# Design review: a minibinder against a hemerythrin-like domain

The target was a hemerythrin-like domain-containing protein from an unclassified Noviherbaspirillum.

Target sequence: MRHALFTLTWQNFDLSYGMSASIQSTMIFQQEKSMQTISAKLIEDHKHWDQLFLEVEKHVLQCRWKEAVDNIAEFKTVFERHIATEEAMFFPLIKLAGGEDAWPLMDLRSEHAKLEMILARIAEAIQKQSKADFYLHAESFFILMHTHSIKEDQILYPKLERYHEILPRSAVTGK

Starting binder sequence: MKSKYSKKEKELILKLLKEKVQKKVERRKKDGDEEGNKHLIRLFDLLYDYVFNGKDFFFFIFF

Modelled complex:
């Protein structure tokens, strides 16, 4: 049982180095920390992009349009990578653990799509150098993004960590 | 009619969002940029009303 978990941990985690018995024991511990580390990384992303977006707002306020274009592109890259991670790794685990009806997964996916649409409007406003269009969309984005992130930080991610602890080993390990 | 979040979960979400809105309003006041504050507060009040009337966050309407 334990040795099968060690093997599946390597299959789910890309390590390029050789293995020993002590490394295999460390890998079981690292698999459990890996799920918590992914959640912590995603929560940290929410804090990080708050600062990125604040810088975009400062640039727009000061009519530094080139810097605003560069910074909104950086924000979009971080945001798109973040939601791809959630949709690829966390949402399938929710389906496995409790099914779609136990969680508002369709609402969260729809919120990701809406946030991407508003972000595109923000990028268009910056390209047109329109403060009025920027503020119109940026305030809607602020409300929707923080509401979405708070739901993830306070409700979704903690439930996923508990599901990881109670899931059958075959469901987690692919056996 | 039924919410996908419990009353306690909704209250937590709204409390934390209110804190973020308040921080943004105060920062804008310090920066002399109060033009957006009325709109932001109105958006928060609309969201608050939707949540307490049992509507899901998904159907929230922005102006």

All structures and mutation effects described here were computed by comparing predicted interfaces, and none was measured.

## Phenylalanine 63 to glycine

Here, mutating phenylalanine 63 to glycine kept predicted binding steady. This terminal residue had only grazed the target's Leu136 and Ser140. Glycine made no lasting contact, while the binder's Phe62 picked up the target's Ile118. The ring appeared dispensable, and the starting design remained the parent sequence.

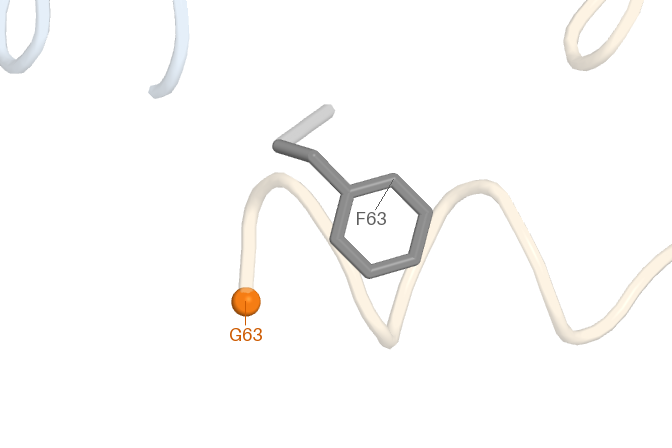
Phenylalanine 63 to glycine, with the old binder laid onto the new pose, the old side chain gray, the new residue orange and no target residue (otherwise blue) close enough to draw. The close-ups each come from a single predicted structure, whose polar contacts are dashed; the discussion ignores those that don't recur across predictions.

## Leucine 47 to tyrosine

The variant changing leucine 47 to tyrosine showed a predicted gain in affinity. From the binder's second helix, leucine had scarcely reached the target's Ile143 and Thr147, whereas tyrosine rested against both. The binder's Leu17 also shifted from the target's His146 onto that pair. The longer, aromatic side chain probably filled space over this largely nonpolar patch, and the variant became the parent sequence.

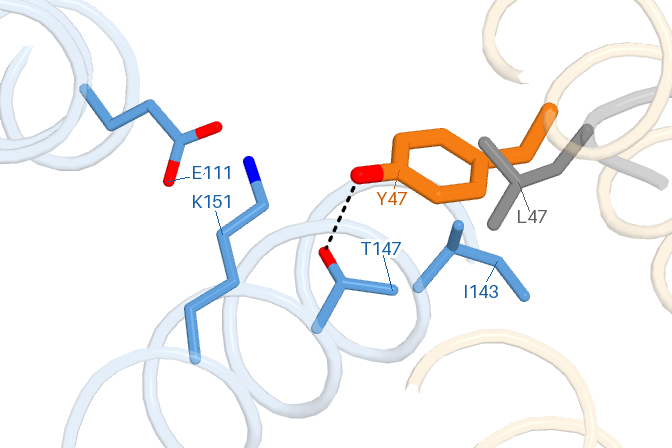
Leucine 47 to tyrosine, with the target's Glu111, Ile143, Thr147 and Lys151.

## Leucine 40 to glycine

The model suggested that mutating leucine 40 to glycine left affinity lower than before. This second-helix leucine had covered the target's Phe142 and Ile143, but glycine only brushed Glu139. Removing the side chain likely uncovered hydrophobic surface and may have loosened the helix. The mutation was dropped.

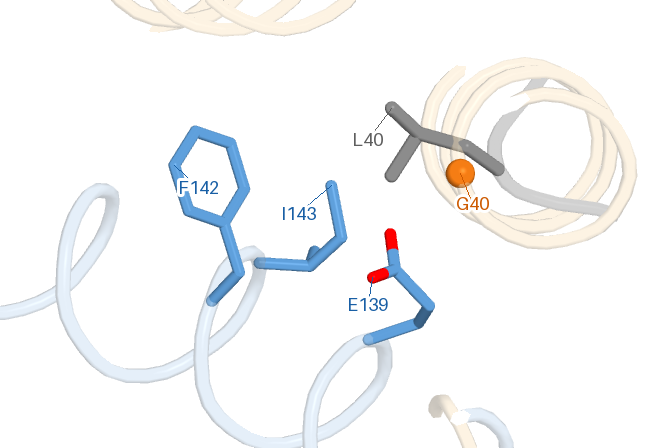
Leucine 40 to glycine, with the target's Glu139, Phe142 and Ile143.

## Aspartate 33 to asparagine

In summary, aspartate 33 to asparagine was a predicted improvement. The loop aspartate had no consistent partner, and asparagine lightly touched the target's Leu61 and Tyr135. Elsewhere, new salt bridges joined the binder's Lys24 to the target's Glu139 and the binder's Arg28 to the target's Glu57, and the binder's Ile13 reached the target's Thr147. Removing a negative charge plausibly eased the approach to this acidic region. The parent sequence now carried both Tyr47 and Asn33.

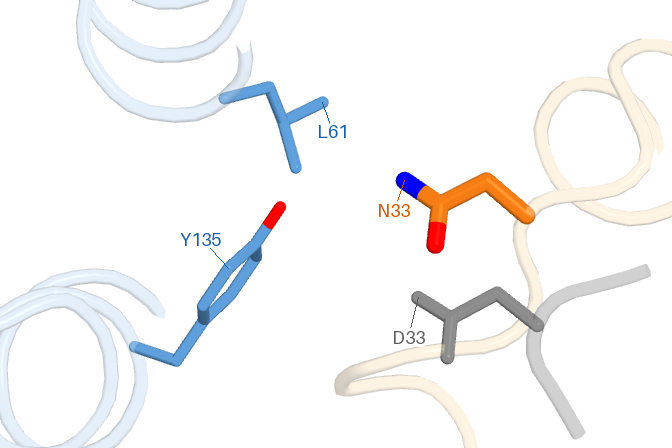
Aspartate 33 to asparagine, with the target's Leu61 and Tyr135.

## Lysine 4 to phenylalanine

Here, lysine 4 to phenylalanine held modelled binding about level. In the N-terminal loop, lysine had lain against the target's Trp103, and phenylalanine added Pro104. The binder's Tyr5 lost its own contact with that tryptophan, however, which may have offset the addition. The parent sequence was kept.

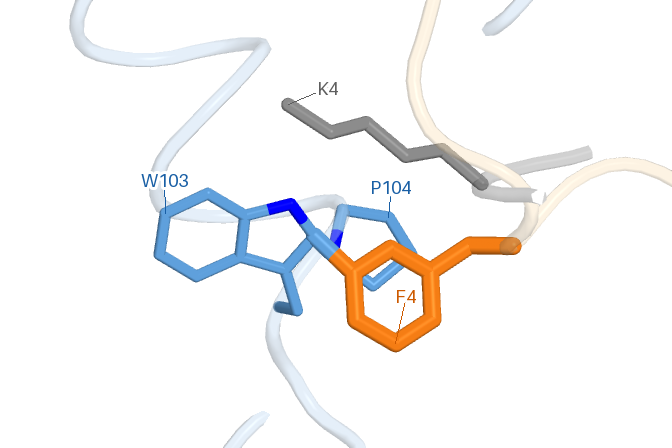
Lysine 4 to phenylalanine, with the target's Trp103 and Pro104.

## Phenylalanine 58 to tyrosine

Set against the target, the phenylalanine 58 to tyrosine variant showed no real change in predicted affinity. Both rings, on the third helix, lay against the target's Lys114 and Leu144. The added hydroxyl found no hydrogen-bond partner on the target, and Phe58 stayed.

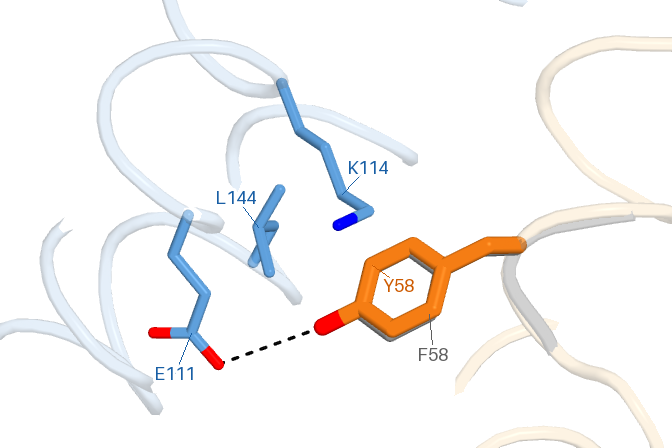
Phenylalanine 58 to tyrosine, with the target's Glu111, Lys114 and Leu144.

## Arginine 27 to lysine

The model suggested that arginine 27 to lysine weakened affinity. Lysine, on the first helix, made fuller contact with the target's Leu54 than arginine had. Yet the binder's Ile13, Lys24 and Phe57 lost their respective contacts with the target's Thr147, Glu139 and Ile143. The charge was conserved, so a small shift in pose may have been responsible. Arg27 was retained.

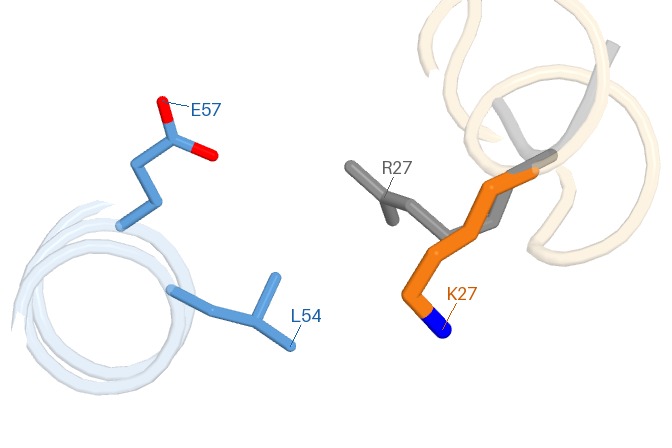
Arginine 27 to lysine, with the target's Leu54 and Glu57.

## Leucine 16 to phenylalanine

Leucine 16 to phenylalanine amounted to a neutral change in the predictions. Both side chains reached from the first helix to the target's Ile150 and Gln154. The extra bulk found no new partner, and the parent sequence stood.

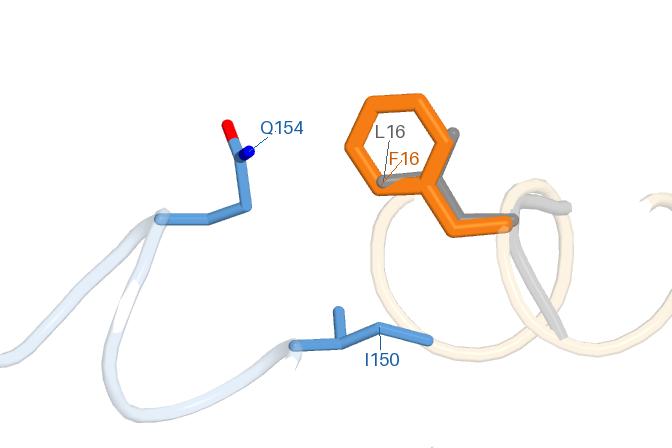
Leucine 16 to phenylalanine, with the target's Ile150 and Gln154.

## Leucine 43 to histidine

Here, leucine 43 to histidine lowered predicted binding. Histidine preserved this second-helix position's contacts with the target's Glu139 and Ser140 and added a hydrogen bond to the serine, but the binder's Lys24 lost its bridge to that glutamate. The new bond perhaps failed to repay the cost of taking a polar ring out of water. Leu43 stayed.

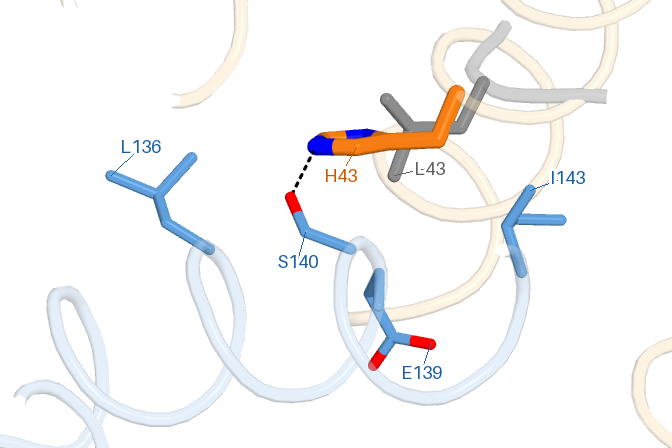
Leucine 43 to histidine, with the target's Leu136, Glu139, Ser140 and Ile143.

## Phenylalanine 62 to methionine

The phenylalanine 62 to methionine variant showed essentially unchanged computed affinity. At the end of the third helix, methionine still met the target's Lys114, Met117 and Ile118. It gave up packing against the target's Arg121 but kept the backbone hydrogen bond to it. A flexible hydrophobic chain seemed to serve as well as a ring, and the parent sequence was unchanged.

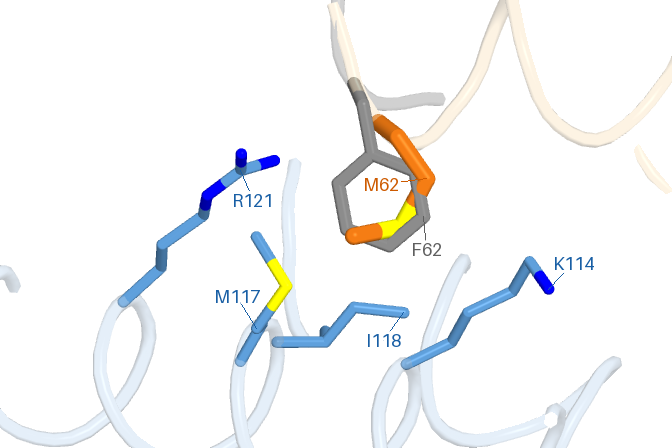
Phenylalanine 62 to methionine, with the target's Lys114, Met117, Ile118 and Arg121.

## Phenylalanine 44 to methionine

The model suggested that phenylalanine 44 to methionine left affinity about where it was. Both residues only skimmed the target's Ile143 from the second helix. The salt bridge between the binder's Lys24 and the target's Glu139 disappeared here too, so its loss alone did not appear to decide an outcome. Phe44 was kept.

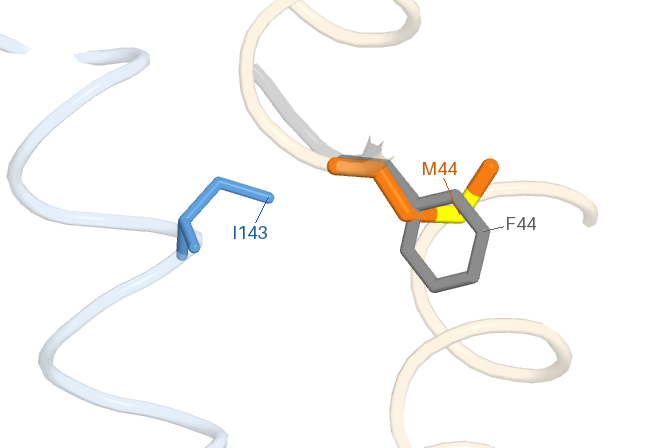
Phenylalanine 44 to methionine, with the target's Ile143.

## Lysine 4 to tyrosine

On balance, lysine 4 to tyrosine was predicted to be neutral. Like phenylalanine, tyrosine extended the contact from the target's Trp103 to Pro104, this time with no losses elsewhere. Extra coverage from this loop therefore seemed to be worth little, and Lys4 remained.

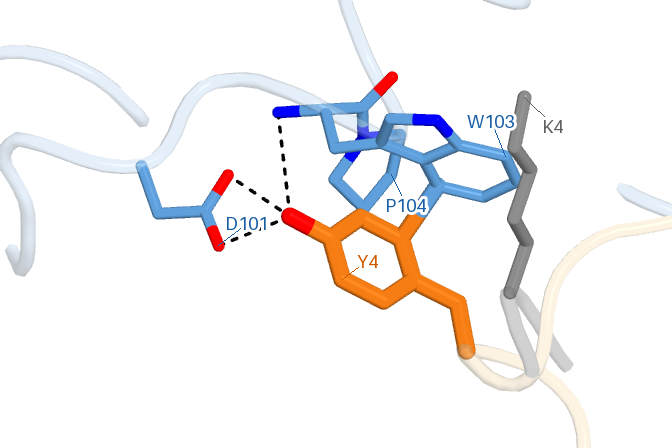
Lysine 4 to tyrosine, with the target's Asp101, Trp103 and Pro104.

## Phenylalanine 57 to tryptophan

Here, phenylalanine 57 to tryptophan reduced modelled binding. The third-helix phenylalanine had sat against the target's Ile143, whereas tryptophan held no stable contact. The binder's Ile13 and Ile61 also slipped off the target's Thr147 and Ile118, respectively. The larger ring probably did not fit, and it was not carried forward.

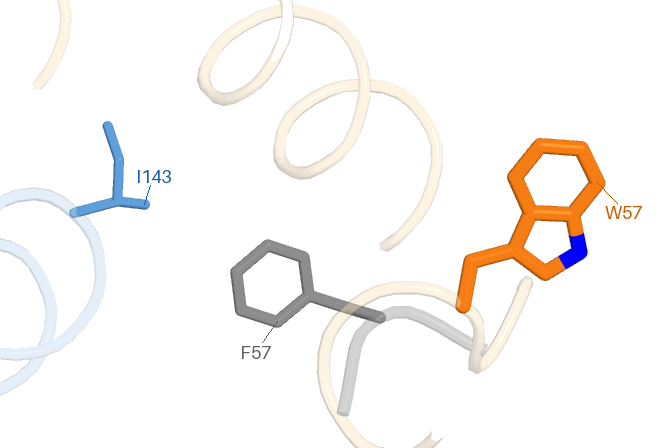
Phenylalanine 57 to tryptophan, with the target's Ile143.

## Leucine 16 to tyrosine

The leucine 16 to tyrosine variant came out with no appreciable change in predicted affinity. Tyrosine kept the target's Ile150 but let go of Gln154, while the binder's Leu43 gained the target's Ile143. With leucine and both aromatics performing alike, this position looked tolerant, and the parent sequence stood.

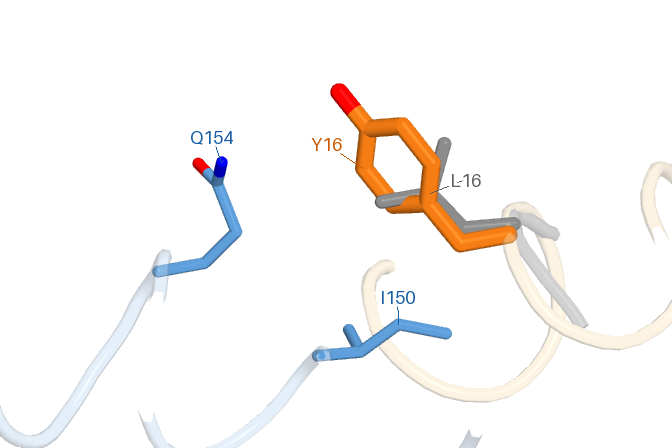
Leucine 16 to tyrosine, with the target's Ile150 and Gln154.

## Glycine 36 to lysine

The model suggested that glycine 36 to lysine left affinity below that of the parent sequence. The loop glycine had lain just within reach of the target's Tyr135 and Glu139. Lysine leaned on that tyrosine without forming a bridge to the glutamate, and the binder's Glu35 and Lys24 lost their respective contacts with the two. The loop may have needed glycine's small size or backbone freedom, and Gly36 stayed.

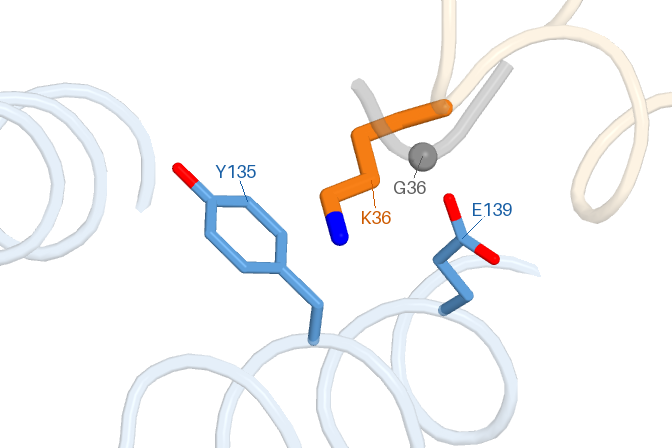
Glycine 36 to lysine, with the target's Tyr135 and Glu139.

## Leucine 17 to arginine

In short, leucine 17 to arginine was a large predicted setback. From the first helix, leucine had covered the target's Ile143 and Thr147. Arginine kept only the isoleucine, and the binder's Ile13 lost the threonine as well. Placing a charge in this hydrophobic cluster without a salt-bridge partner was the likely cost. The mutation was discarded.

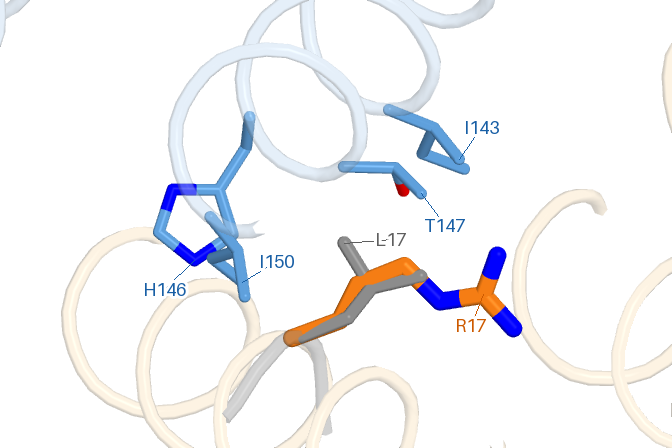
Leucine 17 to arginine, with the target's Ile143, His146, Thr147 and Ile150.

## Isoleucine 61 to valine

Here, isoleucine 61 to valine lowered expected binding. The third-helix isoleucine had fitted against the target's Ile118 and Ser140, with a backbone hydrogen bond to Arg121. Valine retained only a faint contact with that arginine. One carbon shorter, it apparently could not span the site, and Ile61 was kept.

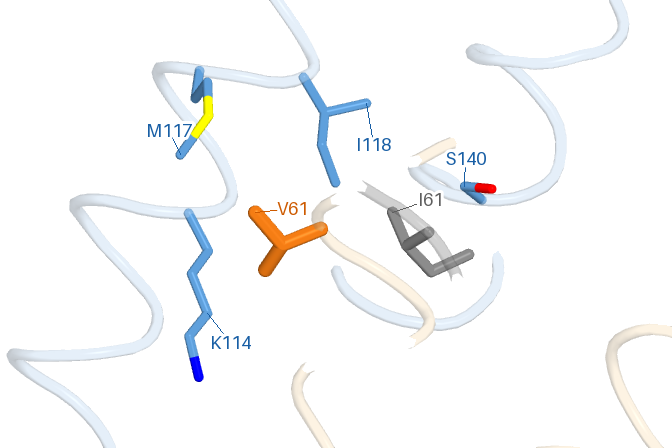
Isoleucine 61 to valine, with the target's Lys114, Met117, Ile118 and Ser140.

## The final design

The best design combined leucine 47 to tyrosine with aspartate 33 to asparagine. Its predicted binding was far better than that of the starting design, and its interface was modelled with confidence.

Final binder sequence: MKSKYSKKEKELILKLLKEKVQKKVERRKKDGNEEGNKHLIRLFDLYYDYVFNGKDFFFFIFF

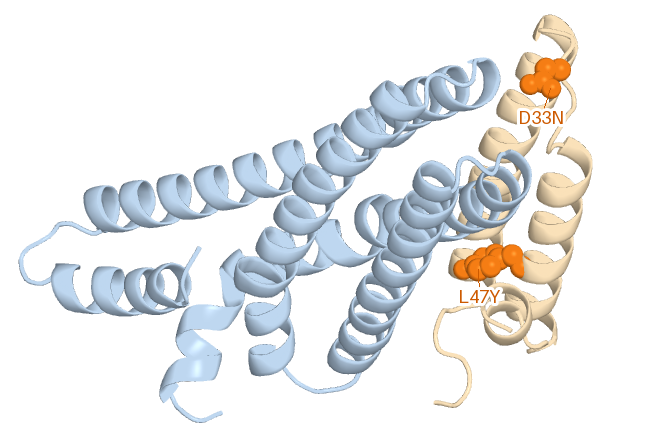
The final complex, with the target pale blue, the binder pale orange and the side chains that differ from the start as orange spheres.

## What the predictions favored

Above all, the predictions favored close, uncharged packing over the target's Phe142, Ile143 and Thr147, supplied by the binder's Leu17, Leu40, Tyr47 and Phe57. Nearby, they preferred leucine to histidine at binder position 43 and the reach of isoleucine at 61, where the backbone also bonded to the target's Arg121.

The target's acidic Asp50, Glu57 and Glu139 were met by the binder's Lys20, Lys24 and Arg28, although these were never mutated. Around that region, the binder fared better with arginine at 27, neutral asparagine at 33 and glycine at 36. Binder positions 4, 16, 44, 58, 62 and 63 tolerated the mutations tried without benefiting.

The changes to avoid, on these predictions, were a charge at binder position 17, smaller side chains at 40 or 61, and extra bulk at 36 or 57. An added contact or hydrogen bond was not enough by itself to raise predicted affinity.